Mutating a minibinder against peptide deformylase

The target was peptide deformylase from Kiritimatiellota: MASPICVYGNPVLRKKSEPVKEVTTEIRALADRMLGVMYAQDGIGLAAEQIGHTEAIFVLDVPAAADKDEQGLPNNPGVKMPQAFINPEIIGESEETAIAEEGCLSFPKLYIPVERPAEVVLRYLDRDGQTQVINAKCLLARAIQHELDHLNGILLVDHMSPTMKLKHALRLRGIKKWYKSRGY

The starting binder was a 70-residue miniprotein: NEEMIKVILEYQDEESKEAIRSKLEEHIGSGRTLEEVLSHFEPRDRSLIKLALKLNPKFNYLFEDPRIKF

The predicted pose of the binder on its target:
Amino acid sequence: MASPICVYGNPVLRKKSEPVKEVTTEIRALADRMLGVMYAQDGIGLAAEQIGHTEAIFVLDVPAAADKDEQGLPNNPGVKMPQAFINPEIIGESEETAIAEEGCLSFPKLYIPVERPAEVVLRYLDRDGQTQVINAKCLLARAIQHELDHLNGILLVDHMSPTMKLKHALRLRGIKKWYKSRGY
Amino acid sequence: NEEMIKVILEYQDEESKEAIRSKLEEHIGSGRTLEEVLSHFEPRDRSLIKLALKLNPKFNYLFEDPRIKF
């Protein structure tokens, strides 16, 4: 089955996700399908809304090798990947922030600097329905916040300054025009 | 190209490394493009190979022109 990514312009991306009431076989199948779409598009994360689903789910595959400190040590050594994150909620954030480039499968070829808390505490249900709490930092923390934004209808463009919006205005309009021309 | 293979394998699960290494050794260095090499890999493995190469300054040139052969 083709992997339709909902791109900027699709109104589904602005919907607030709905909590999953029970982690069923169907929910696990959705998570598995999301991972498949994510890999086919060379992403490290995907939210359900990016494939037209409004369940409060995102998936990540942030390999430890991609998320190392200056000494080459893993930033998040106890966190396994890939994972599905069901009904995720940030319950803690660091005061310290970091700025890093972010891209998004829903904004092709667009990369912008985004400032976010450097560390977060995330509570979620795993694919077995078990409550998990993790302390995430660095790339993993950023990826979590990026995907959670999707579940709240917050998009990459919402992090742009007025100057940055002007700089990328043609690209943003191009994405919307391209999407509508494809006859979604 | 042992250095490239080592970089790629850092991104793979320990239990997958030997199988991935064998496929890489079979296809790398035969005058093939990155796309041609990647066509032999499953989607997750392909995605992780791309990520490893894209993030490494020695190898990210492969993404500048898809016709580059190695």

The starting site ran across target Tyr39, Asp42, Asp61, Pro63, Ala65 and Ala66, a mix of acidic and nonpolar surface. The binder met it with helix 4, including Arg44, Ser47, Leu48, Lys50, Leu51 and Leu55, and with Tyr11 from helix 1. All structures and outcomes here were computed, not measured. Each design was made from the running best, and all mutations are in the binder.

For predicted binding, p.Glu10Val/p.Arg44Trp was very harmful. Binder Arg44 had packed against and hydrogen-bonded to target Tyr39 and formed a salt bridge with target Asp61, whereas Glu10 only grazed the target. The variant could not be placed reliably, but losing the arginine's charge seemed the likelier cause.

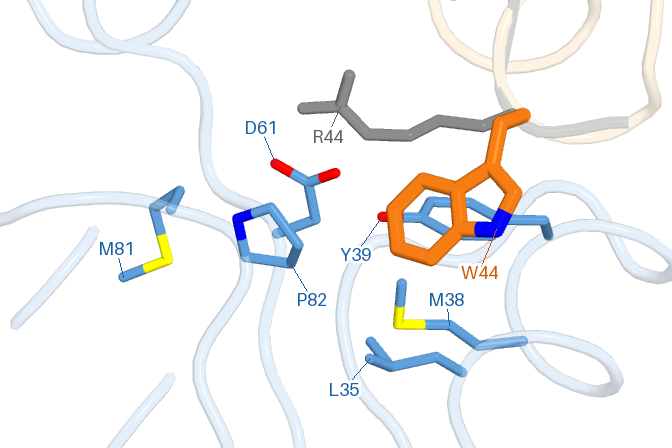
The p.Arg44Trp variant laid onto the earlier pose near target Tyr39 and Asp61, with the old side chain gray, the new one orange and target residues blue. These views use one predicted model apiece and draw its polar contacts as dashes; the discussion ignores those that don't recur across predictions.

The next design, p.Arg44Trp/p.Leu48Ala, was modelled as a much looser binder than the running best. Again no dependable pose emerged. Tryptophan cannot form a salt bridge, and alanine has little to offer target Pro63, against which binder Leu48 had rested.

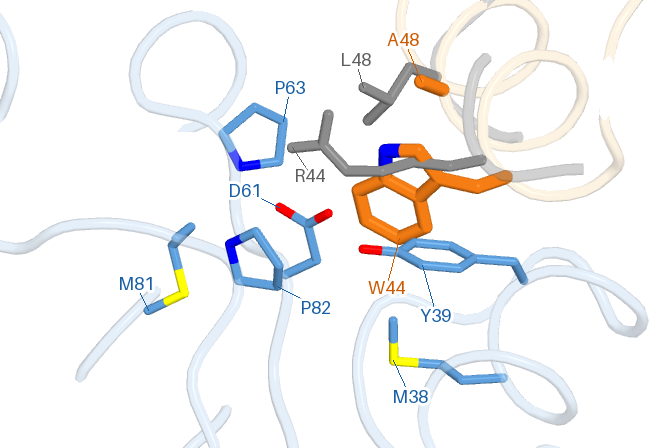
The p.Arg44Trp/p.Leu48Ala variant laid onto the earlier pose, with target Tyr39, Asp61 and Pro63.

With p.Arg44His/p.Leu51Met, predicted binding dropped. The pose was uncertain here too. Histidine, shorter and mostly neutral, was probably a poor partner for target Asp61, though binder Leu51 had touched target Pro63 and its replacement could also have mattered.

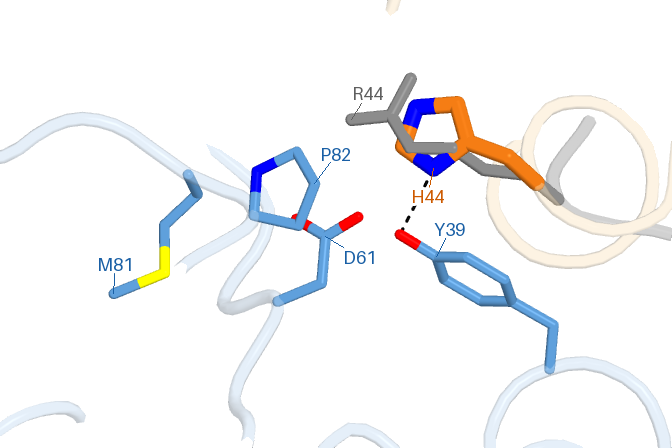
The p.Arg44His mutation beside target Tyr39 and Asp61.

On the predictions, p.Lys50Tyr/p.Lys54Arg may well have bound far more tightly than the running best. Binder position 50 kept its packing on target Asp42 but gave up the salt bridge, which Arg54 now supplied where Lys54 had made no steady contact. The pose also shifted, and Arg67 in the binder's C-terminal tail gained a salt bridge to target Glu101, plus packing and a backbone hydrogen bond with target Tyr111. That broader interface may explain the gain. Both mutations were carried forward.

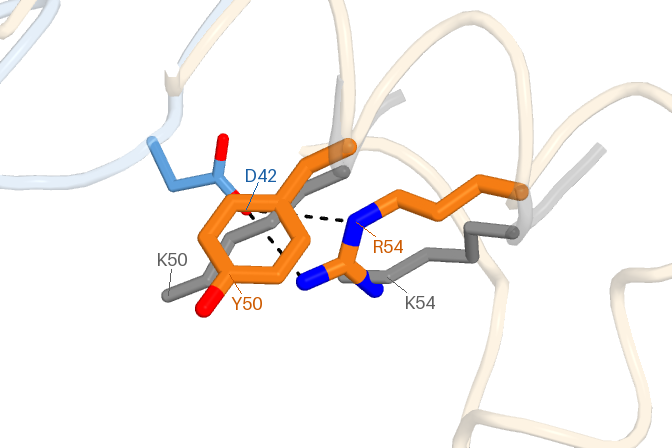
The p.Lys50Tyr/p.Lys54Arg mutations around target Asp42.

Versus the running best, p.Glu18Pro/p.Lys69Ile/p.Phe70Tyr was predicted to bind about equally well. Binder position 18 stayed outside the interface. Tyr70 sat as Phe70 had, among target Ile44, Glu102, Leu139, Arg142, Ala143 and His146, with a backbone hydrogen bond to Gly103. Binder Ile69 kept the backbone bond to target Ile44 and extended its packing beyond Leu105, but the loss of binder Arg54's salt bridge perhaps offset this. The design was not kept.

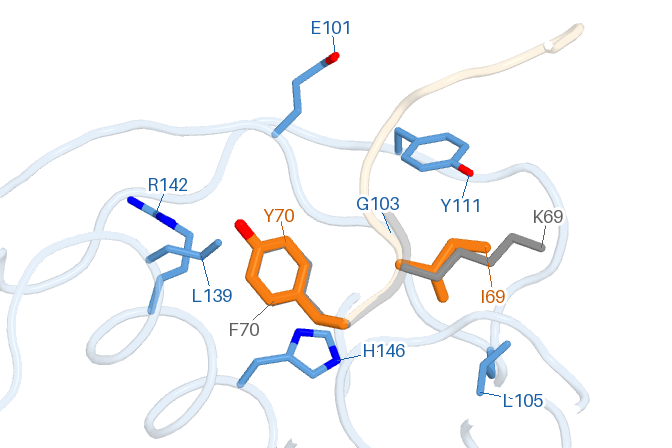
The p.Lys69Ile/p.Phe70Tyr mutations among target Leu105, Tyr111, Leu139 and His146.

The combination p.Leu51Tyr/p.Leu55Phe/p.Arg67Tyr was strongly detrimental to computed binding. Binder Tyr51 traded target Pro63 for packing and a backbone hydrogen bond at Asp42, while Phe55 stayed on target Ala66. The salt bridges from binder positions 54 and 67 both disappeared, and a new one from Arg46 to target Asp42 apparently did not compensate.

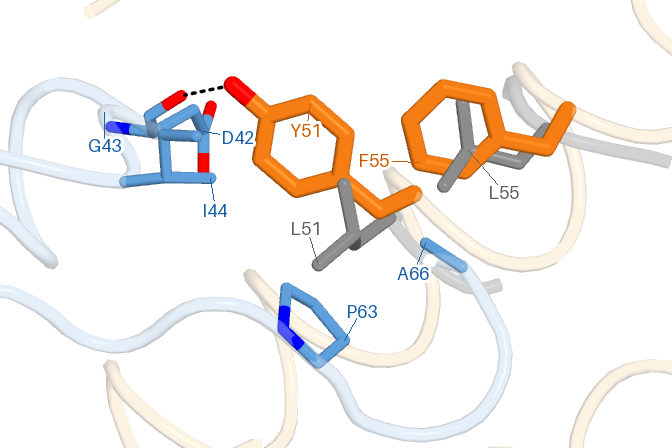
The p.Leu51Tyr/p.Leu55Phe mutations near target Asp42, Ile44, Pro63 and Ala66.

With p.Ile20Thr/p.Arg32Glu/p.Tyr50Lys, the result was a tighter predicted binder than the running best. Binder positions 20 and 32 made no steady contact, but the restored Lys50 recovered its salt bridge to target Asp42, the most plausible source of the gain. Binder Arg54 now hydrogen-bonded to that aspartate's backbone, and Asp65 and Ile68 packed on target Tyr111 and Ile44 respectively, although Arg67 lost its backbone bond. This became the running best, so Tyr50 had evidently not been needed to sustain the earlier gain.

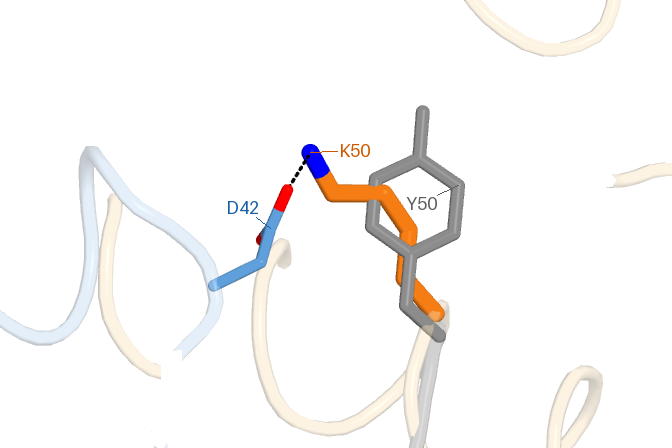
The p.Tyr50Lys mutation next to target Asp42.

Given p.Asp65Met/p.Phe70Ile, modelled binding fell. Binder Met65 added a contact with target Lys109, and Ile70 a backbone bond to target Gly45. However, Ile70 no longer reached target Leu139, and binder Ile68 left target Ile44, suggesting that the smaller, branched side chain filled the pocket less well than a ring.

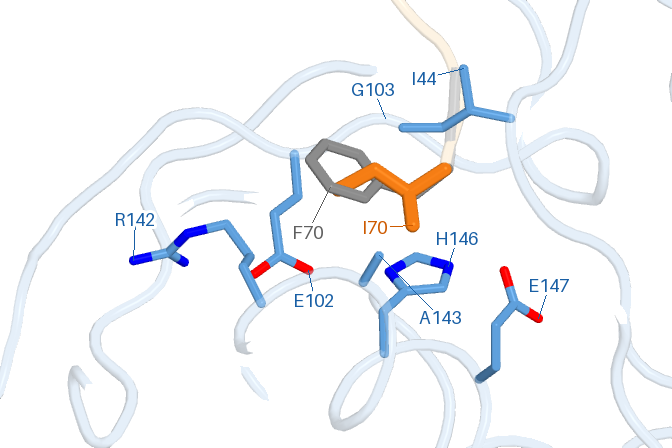
The p.Phe70Ile mutation among target Ile44, Gly103, Arg142 and His146.

The p.Arg44Met/p.Lys50Arg variant was expected to bind far less tightly than the running best. Binder Met44 still lay against target Tyr39, but without the hydrogen bond or the bridge to Asp61. Binder Arg50, despite its charge, only packed on target Asp42, and Arg54 lost its backbone bond there. Packing alone seemed a poor substitute for these polar links.

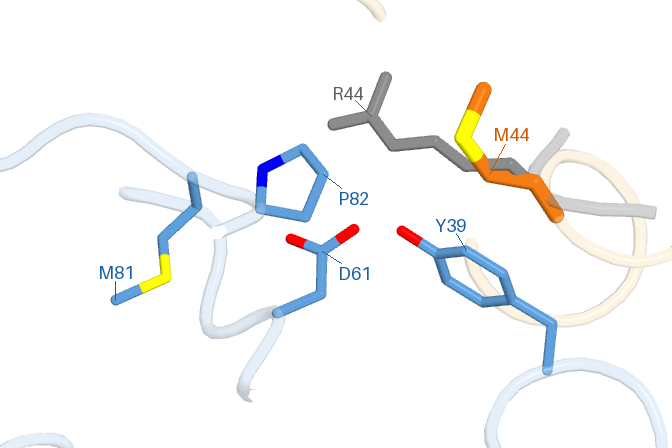
The p.Arg44Met mutation beside target Tyr39 and Asp61.

Against the running best, p.Arg44Met/p.Ser47Leu/p.Arg67Ile bound much worse in the model. Binder Met44 made only packing contacts, Leu47 lay on target Pro63 where Ser47 had met Tyr39, and Ile67 had no steady partner. Binder Tyr11 also left its patch. Losing the arginine bridges to both target Asp61 and Glu101 probably loosened the whole arrangement.

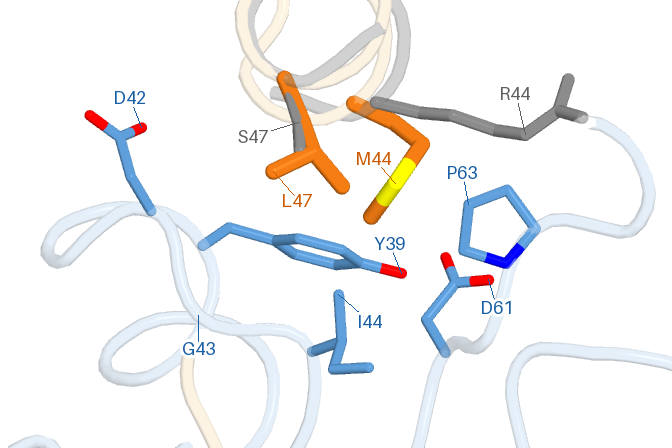
The p.Arg44Met/p.Ser47Leu mutations near target Tyr39, Asp61 and Pro63, with the old binder laid onto the new pose.

For predicted binding, p.Glu10Ala/p.Pro43Met/p.Leu48Ala did considerable harm. Binder position 10 remained marginal, and Met43 gained packing on target Gly36 and Tyr39. But Ala48 fell short of target Pro63, and binder Leu51 came off target Ile44. Thinner nonpolar packing was a plausible cause, though replacing proline could also have altered the helix.

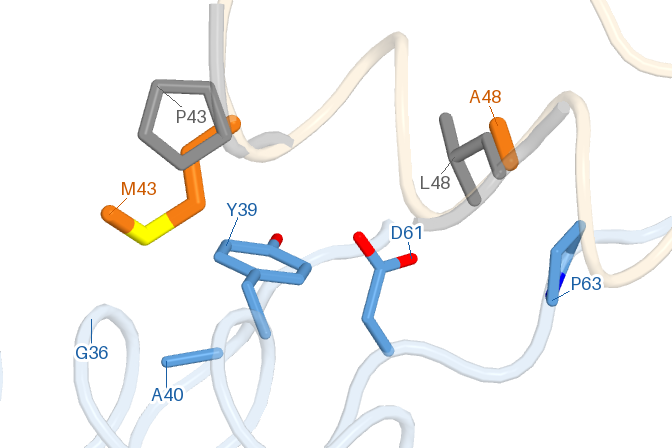
The p.Pro43Met/p.Leu48Ala mutations near target Gly36, Tyr39 and Pro63.

The design p.Tyr11Met/p.Arg44Trp/p.Phe70Tyr came out as a far looser predicted binder. Binder Met11 and Tyr70 kept their predecessors' contacts. Trp44 retained only packing on target Tyr39, and binder Leu48 lost target Pro63. Since Tyr70 had been tolerated earlier in other company, suspicion fell mainly on position 44.

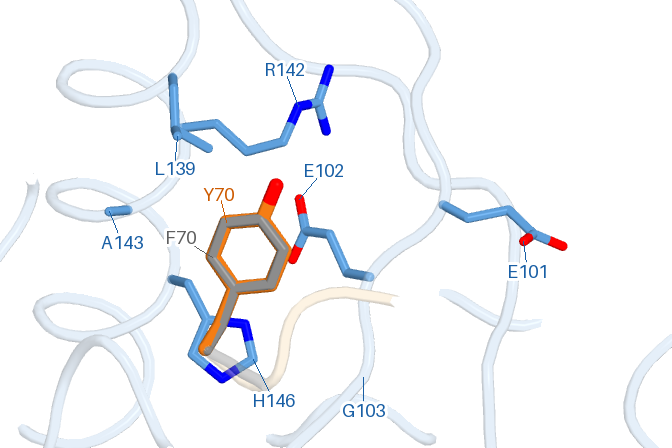
The p.Phe70Tyr mutation among target Glu102, Leu139, Arg142 and His146.

With p.Tyr11Trp/p.Arg67Val/p.Phe70Leu, computed binding dropped sharply. Binder Trp11 covered the same patch as tyrosine. Val67 kept target Tyr111 but could not pair with Glu101, and Leu70 missed target Leu139. Binder Leu51 also lost its packing, so the damage appeared to extend beyond the tail.

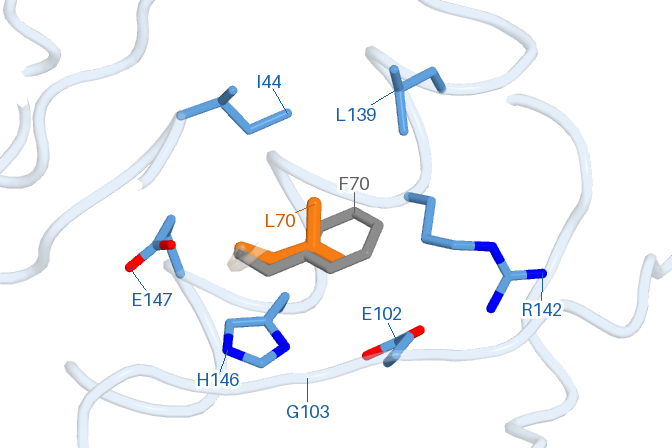
The p.Phe70Leu mutation among target Ile44, Leu139, Arg142 and His146.

By the calculations, p.Lys50Asn/p.Phe70Arg may well have bound less tightly than the running best. Neutral binder Asn50 lost the salt bridge to target Asp42. Binder Arg70 added a backbone bond to target Leu105, but gave up packing on Glu102, Leu139 and Ala143 and brought its positive charge close to target Arg142, presumably at a cost.

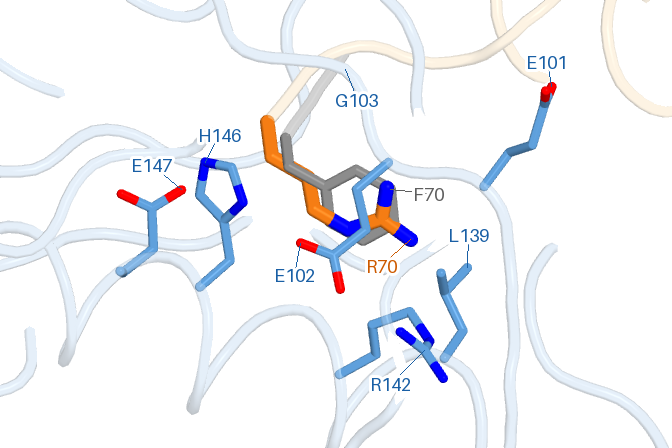
The p.Phe70Arg mutation near target Glu102, Leu139, Arg142 and His146.

Versus the running best, p.Tyr11Leu/p.Asp65Phe/p.Arg67Asp was predicted to bind much worse. Binder Leu11 kept target Ala65 and Ala66 but lost Pro63, as did binder Leu51. Phe65 and Asp67 made no steady contact, abandoning target Tyr111 and Glu101, and the glutamate would be expected to repel an aspartate.

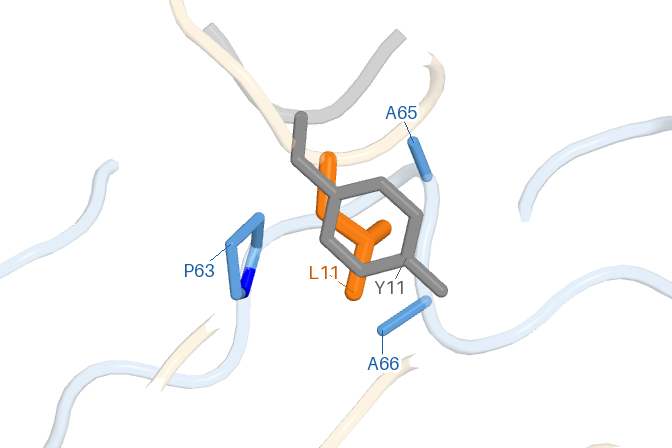
The p.Tyr11Leu mutation beside target Pro63, Ala65 and Ala66.

The best design overall carried p.Ile20Thr/p.Arg32Glu/p.Lys54Arg, had a confidently modelled interface and was predicted to bind far better than the start: NEEMIKVILEYQDEESKEATRSKLEEHIGSGETLEEVLSHFEPRDRSLIKLALRLNPKFNYLFEDPRIKF

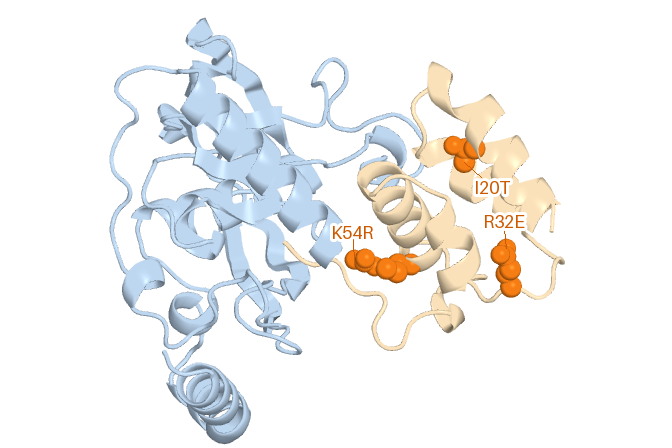
The whole final complex, with the target pale blue, the binder pale orange and the side chains that differ from the start as orange spheres.

Because mutations always came in groups, the preferences at individual positions remain inferences. The predictions favored positive side chains facing the target's acids: binder Arg44 at Asp61 and Tyr39, Lys50 and Arg54 at Asp42, and Arg67 at Glu101 and Tyr111. Between these, they favored binder Tyr11, Leu48, Leu51 and Leu55 covering the nonpolar surface around target Pro63, Ala65 and Ala66. In the tail, they favored backbone hydrogen bonds from binder positions 69 and 70 to target Ile44 and Gly103, with phenylalanine or tyrosine at 70 reaching target Leu139. What they argued against was replacing Arg44 or Arg67, even for added packing, trimming Leu48 to alanine, and putting an aliphatic or positively charged side chain in the pocket beside target Arg142.